# Fitting an antibody to a mixed surface on a Thiothrix PepSY-like protein

This site asks one antibody to cover exposed nonpolar side chains, accommodate nearby acidic residues and meet a glycine-rich loop that offers much of its surface as backbone. It belongs to a beta-lactamase-inhibitor-like PepSY-like domain-containing protein from Thiothrix. Every structure and binding outcome here is computed, and none is measured.

Target: MKQVLLATILLGALPTALAFDTACDPLIKASEAKLAQESWHSVTETKDEKIQAIKLKGEYFVEFDGKWQKAPMDMDQAEKAAIELIKSDTIKITDCKEENPETVDGVEMMVFSYSSEMLGSGIPKTTSKLYIGKEDGLPYKTLLDQEGSMNTIKYKDISPPKI

Starting antibody Fv: VH: QVQLVQSGAEVKKPGASVKVSCKASGYTSKRSLMHWVRQAPGQGLEWIGYINPYYGIKYYNQKFKNRVTMTRDTSTSTAYMELSRLRSEDTAVYYCARSRNLGFFFFDGFDIWGQGTTLTVSS VL: DIQMTQSPSSLSASVGDRVTITCKASQSLSSYLIILVNWYQQKPGKAPKLLIYANSILMSGVPSRFSGSGSGTDFTLTISPVQAEDFATYYCQQGLGDEWTFGAGTKLELK

The predicted pose of the binder on its target:
Amino acid sequence: MKQVLLATILLGALPTALAFDTACDPLIKASEAKLAQESWHSVTETKDEKIQAIKLKGEYFVEFDGKWQKAPMDMDQAEKAAIELIKSDTIKITDCKEENPETVDGVEMMVFSYSSEMLGSGIPKTTSKLYIGKEDGLPYKTLLDQEGSMNTIKYKDISPPKI
Amino acid sequence: QVQLVQSGAEVKKPGASVKVSCKASGYTSKRSLMHWVRQAPGQGLEWIGYINPYYGIKYYNQKFKNRVTMTRDTSTSTAYMELSRLRSEDTAVYYCARSRNLGFFFFDGFDIWGQGTTLTVSS
Amino acid sequence: DIQMTQSPSSLSASVGDRVTITCKASQSLSSYLIILVNWYQQKPGKAPKLLIYANSILMSGVPSRFSGSGSGTDFTLTISPVQAEDFATYYCQQGLGDEWTFGAGTKLELK
């Protein structure tokens, strides 16, 4: 039994028939809201690594190691497949909890904490915080771990990357 | 900027054990895995397993599970692979190699390789 | 366990040729979120070198004459045009199953 390795958008919950935690619903709903967007710019940053992705005009682009290239896959289909892996309990999402709301860059955010684990990834169970815009239901920020790794997403004023 | 430097060649008799080291110079993230891959003379590449050098989480190819042990020393940035109960068919070059886990949907291949350690198992 | 069947095992070409190397997965990879099929070049006496990861992303410094593509069970590495420094052995690899597995290799030789 082997896990598919996933990272960046950790979404978000499948019922086992009786085991799905409705506290985790906001993770799926945020992903669904993002899937409806025509454009976005996602930035994932750790202390030493930066990865970017852009959806624009039906195309997907990624930036690794300072170089923009067309994405190797349809990133929305990949996100939909991640939801299915969570539904199958292949990605384990636990400990879902609504935290106190926060304001980020002038936008009021709903904040949810959760733990994620993917067997075979070589990474232990990790606690994350997801920041969802209160007005639009869109994911804007995820603290991926407690050591400063972070994903941010913007939805407006997206420029084409220079390839 | 990351380099992987492995220990020197080994000659062993059947039934012995070998422990190969792989020292990382330069930075590697907590999300990176160190893989071990071997190549018998004239043959292809065979994956042995991985260790996360920071967390110590490991996974072994089922073929080797009962004979391989992977460890690390975080203070020296060194990973180790020990293979026991050696047989002549274990004669190969043993490589360490890094993979990065750089985010959702994106996994690097083995982007940095050590120079290889030659193991000869003969009577 | 996902096996990668690589073909051909060896191939002769001249400088300037277009070469295609194929790997076939023992099961469809379409159910995975990303296509973690990687391609490596290995010259005699040296460690393998990553050329392409995630099916089609070129590593920094790899010439654009190399390209990767494929879906489902069928994956290809294309070299066009072949240059003198490209004579080497090429390996595909998957990292999506329970274990990482390599193809058996394709030796590209000067005709």

HC and LC mark the binder's heavy and light chains, each numbered sequentially, and unprefixed residues are the target's. Each variant is built on and compared with the running best, initially the starting Fv.

## 1. HC p.Asp108Thr / LC p.Leu96Ser

HC Asp108 in CDR-H3 has no stable target contact, and LC Leu96 in CDR-L3 grazes Lys2, Gln3 and Val4. Predicted engagement of the target intensifies greatly, making this variant the running best.

Neither new residue holds a contact, but the binder repositions: HC Tyr50 hydrogen-bonds to the Gly122 backbone, HC Leu102 meets Phe64 and LC Leu36 meets Met73. The benefit appears indirect and cannot be assigned to either mutation.

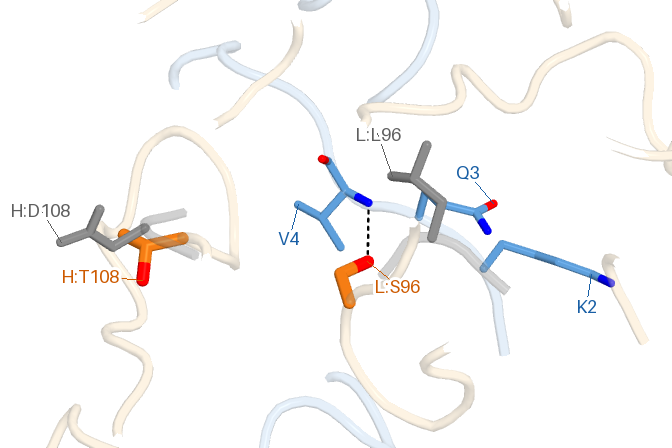
LC p.Leu96Ser / HC p.Asp108Thr with Lys2, Gln3 and Val4, the old binder overlaid on the new pose (old side chains gray, new orange, target blue). These views use one predicted model apiece and draw its polar contacts as dashes; the text counts only contacts that most of the models share.

## 2. HC p.Tyr55Phe / HC p.Asn101Gly / LC p.Asn55Pro

HC Tyr55 rests on Pro124, HC Asn101 lies against Ile123, and LC Asn55 skims Pro72. With these mutations, predicted affinity falls sharply.

HC Phe55 and LC Pro55 keep those contacts, but HC Gly101 leaves Ile123 and the pose moves. Glycine may loosen CDR-H3 while proline constrains CDR-L2, though their effects are not separated.

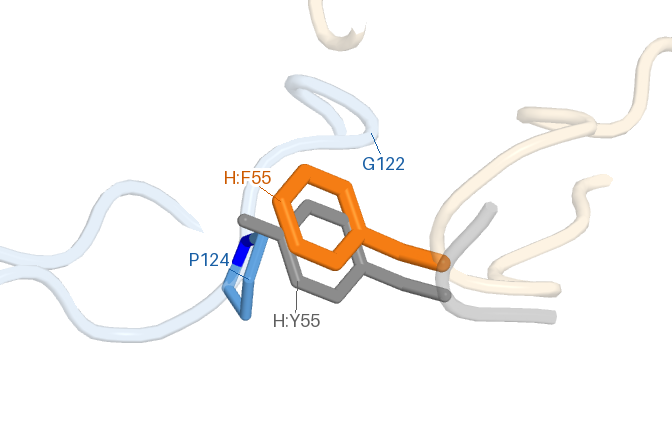
HC p.Tyr55Phe with Gly122 and Pro124.

## 3. HC p.Ser99Glu / HC p.Phe104Ile / HC p.Gly109Ala

None of these CDR-H3 positions touches the target consistently in the running best. The prediction: a better binder, and all three mutations carry forward.

In an adjusted pose, HC Ile104 meets the strand residue Thr44 and LC Tyr32 reaches Ala81. A compact, branched side chain may suit the strand surface, but the accompanying mutations could matter as much.

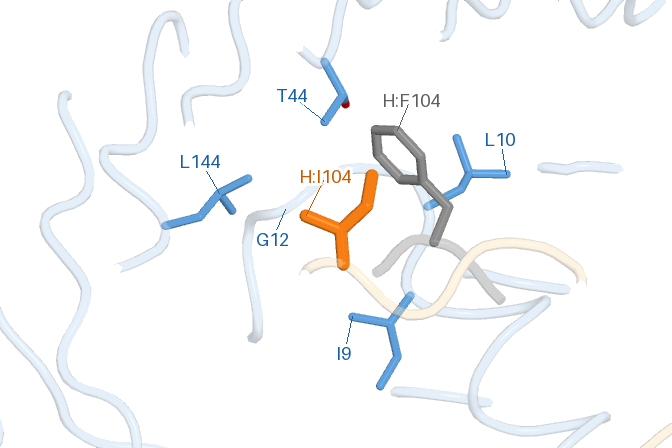
HC p.Phe104Ile with Ile9, Leu10, Thr44 and Leu144, the old binder overlaid on the new pose.

## 4. HC p.Tyr50Gly / HC p.Phe107Ile / LC p.Ser31Thr

HC Tyr50 hydrogen-bonds to the Gly120 and Gly122 backbones, HC Phe107 covers Pro72, Met73 and Met75, and LC Ser31 brushes Gln77. The computed binding outlook is negative.

HC Gly50 and LC Thr31 lack stable contacts, and HC Ile107 only grazes Gln3, although HC Tyr59 takes up the glycine-rich loop. Uncovering the methionine patch is a plausible cost, but it is not isolated here.

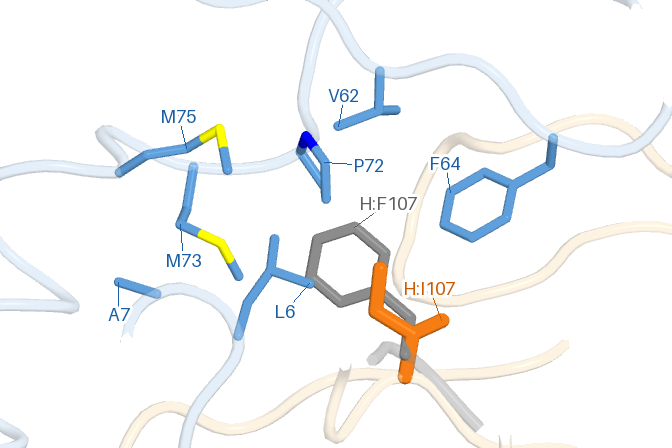
HC p.Phe107Ile with Phe64, Pro72, Met73 and Met75.

## 5. LC p.Ile34Pro

LC Ile34 in CDR-L1 sits against Met73. Modelled engagement by this variant wanes severely.

Proline touches both Pro72 and Met73, yet the binder shifts and LC Tyr32 leaves Ala81 and Glu84. Proline's restricted backbone probably pulls the loop away from that helix.

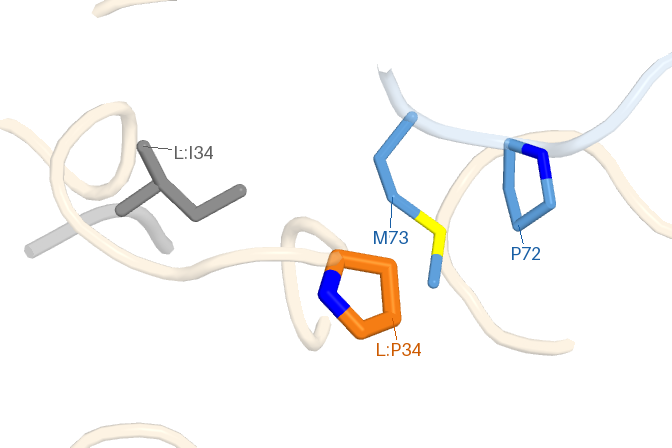
LC p.Ile34Pro with Pro72 and Met73, the old binder overlaid on the new pose.

## 6. LC p.Asn38Phe

LC Asn38, at the end of CDR-L1, makes no lasting target contact. With phenylalanine, expected affinity drops steeply.

The ring finds no target partner either, while LC Tyr32 loses the helix and LC Ile57 loses Gln69. Added bulk may disturb the packing that supports the binding loops.

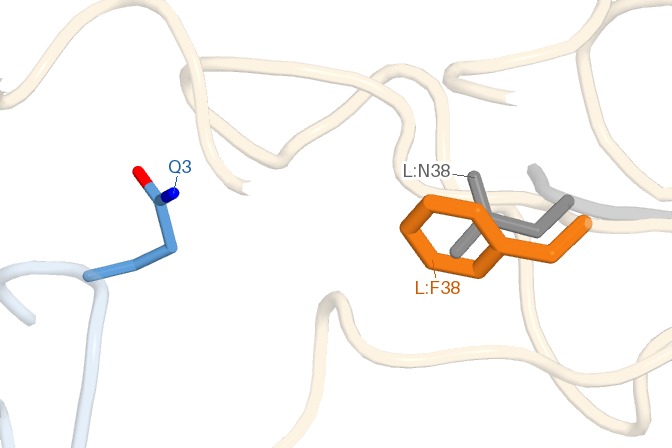
LC p.Asn38Phe with Gln3.

## 7. LC p.Leu36Phe

LC Leu36 in CDR-L1 now only brushes Met73. The prediction for phenylalanine: a much worse binder.

The ring grazes Lys2 instead. The light chain gains contacts at the target's N-terminus while the heavy chain loses packing against Gly122 and Pro124, suggesting that the larger residue tilts the Fv.

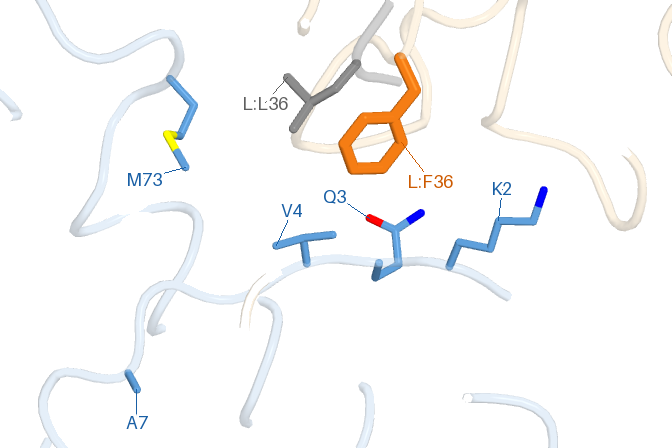
LC p.Leu36Phe with Lys2, Gln3, Val4 and Met73.

## 8. LC p.Ile57Leu

LC Ile57 in CDR-L2 lies against Gln69 and Pro72. The modelled binding outlook is positive, and this variant becomes the running best.

Leucine keeps those partners and adds Val62. LC Ser60 gains a hydrogen bond to Asp65, which loses its salt bridge to HC Arg100. Moving the side chain's branch outward probably lets the same nonpolar volume reach farther across the strands.

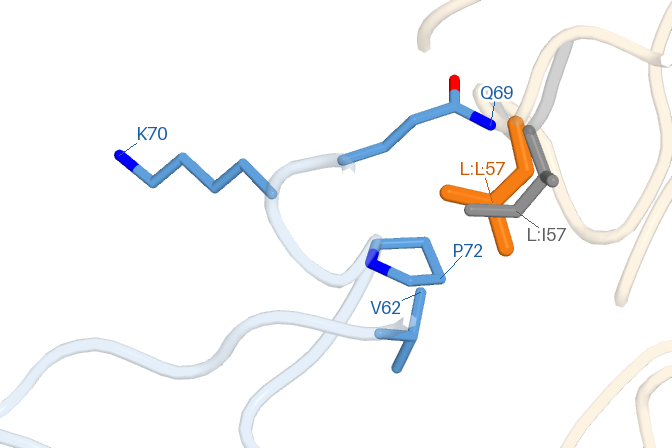
LC p.Ile57Leu with Val62, Gln69, Lys70 and Pro72.

## 9. HC p.Ile57Leu / LC p.Ser56Ile / LC p.Gly95Lys

HC Ile57 in CDR-H2 spans Gly122, Ile123 and Pro124. LC Ser56 lightly touches Gln69 and Pro72, as LC Gly95 does Gln3. Predicted engagement weakens greatly.

HC Leu57 retains its partners and LC Ile56 settles against Pro72, but HC Tyr50 loses its Gly122 hydrogen bond and LC Trp100 leaves Gln3. LC Lys95, still only grazing Gln3, may crowd CDR-L3, though the contacts identify no single cause.

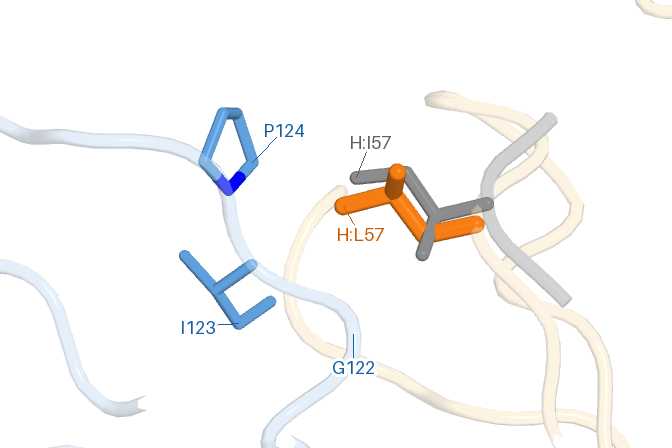
HC p.Ile57Leu with Gly122, Ile123 and Pro124.

## 10. LC p.Gly97Arg

LC Gly97 in CDR-L3 skims Met1 and Lys2. With arginine, predicted affinity stays about where it was, and the running best stands.

Arginine merely brushes Met1. Elsewhere, new packing between LC Leu33 and Val4 may offset lost hydrogen bonds to Gly122 and Asp65.

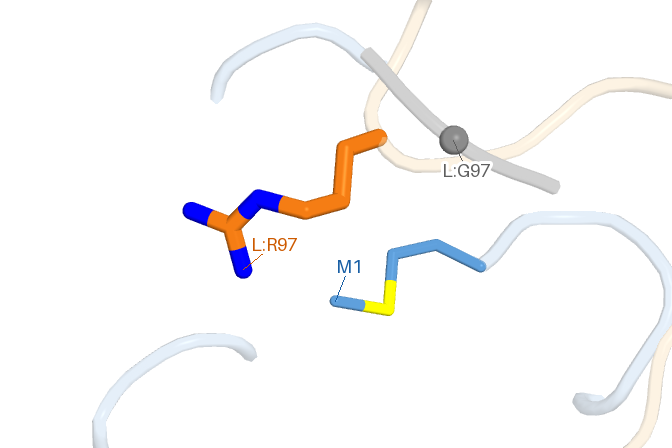
LC p.Gly97Arg with Met1.

## 11. LC p.Ala54Phe / LC p.Leu58Glu

In CDR-L2, LC Ala54 grazes Pro72 and the LC Leu58 backbone hydrogen-bonds to Gln69. The computed result: a worse binder.

LC Phe54 packs against Phe64 and Pro72, and LC Glu58 adds a salt bridge to Lys67. However, the pose changes, breaking the salt bridge from HC Lys30 to Glu147 and separating HC Tyr50 from Gly122. The local gains seem to compromise the overall fit.

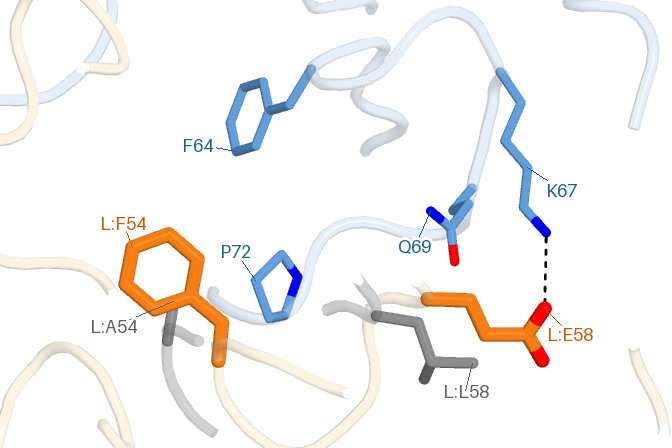
LC p.Leu58Glu / LC p.Ala54Phe with Phe64, Lys67, Gln69 and Pro72.

## 12. HC p.Arg31Glu / LC p.Leu57Trp / LC p.Ser96Tyr

HC Arg31 rests on Ile123, LC Leu57 covers Val62, Gln69 and Pro72, and LC Ser96 brushes Met1 and Gln3. Modelled engagement wanes sharply.

HC Glu31 keeps Ile123 and LC Tyr96 skims Met1. LC Trp57 trades Pro72 for Phe64, while HC Phe107 loses Pro72 and Met73 and HC Ile104 loses Ala53. The large indole may displace CDR-H3, although the other mutations could contribute.

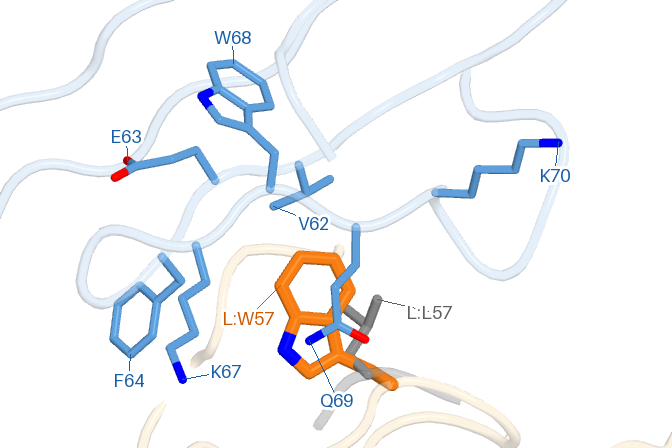
LC p.Leu57Trp with Val62, Phe64 and Gln69.

## 13. HC p.Tyr50Asn

HC Tyr50 in CDR-H2 lies against Gly122 and hydrogen-bonds to the backbone there and at Gly120. With asparagine, expected affinity is essentially unchanged, and the mutation is not kept.

Asparagine makes no stable contact, while Asp65 switches from LC Ser60 to HC Arg100. The tyrosine appears replaceable, which hints that variant 4 suffers from glycine itself or from its other mutations.

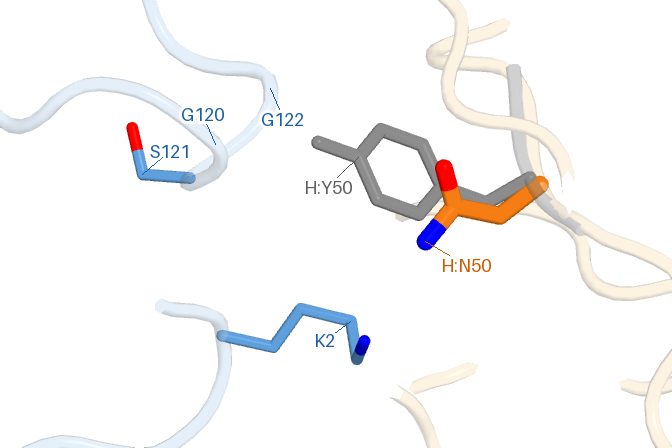
HC p.Tyr50Asn with Lys2, Gly120, Ser121 and Gly122.

## 14. HC p.Ser29Arg

HC Ser29 in CDR-H1 just reaches Asp48. The predicted binding outlook is roughly neutral, so serine stays.

Arginine forms salt bridges with Asp48 and Glu49, but HC Lys30 loses its bridge to Glu147. That exchange, plus the cost of stripping water from charges, may cancel the gain.

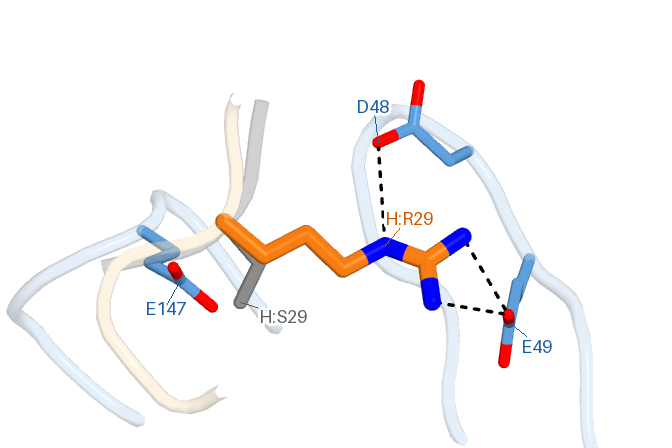
HC p.Ser29Arg with Asp48, Glu49 and Glu147.

## What this target wants

The overall best is variant 8, which includes the mutations of variants 1 and 3. It is predicted to bind far better than the start, with a confidently modelled interface.

Final design: VH: QVQLVQSGAEVKKPGASVKVSCKASGYTSKRSLMHWVRQAPGQGLEWIGYINPYYGIKYYNQKFKNRVTMTRDTSTSTAYMELSRLRSEDTAVYYCARERNLGIFFFTAFDIWGQGTTLTVSS VL: DIQMTQSPSSLSASVGDRVTITCKASQSLSSYLIILVNWYQQKPGKAPKLLIYANSLLMSGVPSRFSGSGSGTDFTLTISPVQAEDFATYYCQQGSGDEWTFGAGTKLELK

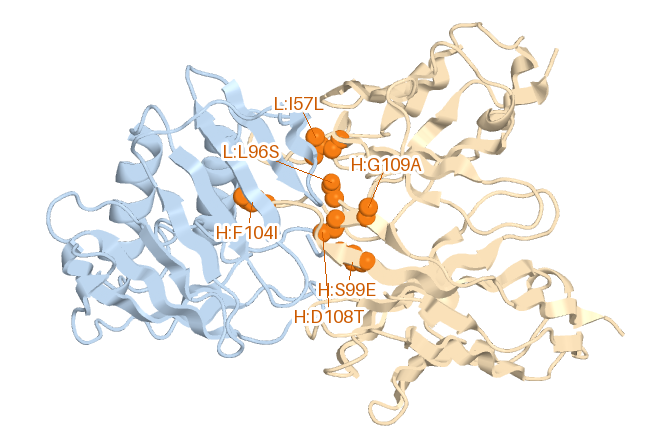
The final complex, with the target pale blue, the binder pale orange and side chains changed from the start as orange spheres.

The predictions favor closely fitted nonpolar side chains: LC Leu57 against Val62, Gln69 and Pro72, HC Phe107 over Pro72, Met73 and Met75, and HC Leu102 on Phe64. In the final model, HC Ile104 lies along Ile51, Gln52 and Ala53, while LC Tyr32 covers Ala81 and Glu84. Of the retained mutations, only LC p.Ile57Leu shows its benefit in isolation.

Around this core, CDR-H2 meets the Gly120 to Pro124 loop through packing and hydrogen bonds, though HC Tyr50 is not essential. Basic HC Lys30 and HC Arg100 pair with Glu147 and Glu49, but the added arginines bring no predicted gain.

The predictions disfavor proline at LC 34, phenylalanine at LC 36 or 38 and, less certainly, large aromatics at LC 54 or 57. They favor modest changes of shape that keep both chains seated on the target.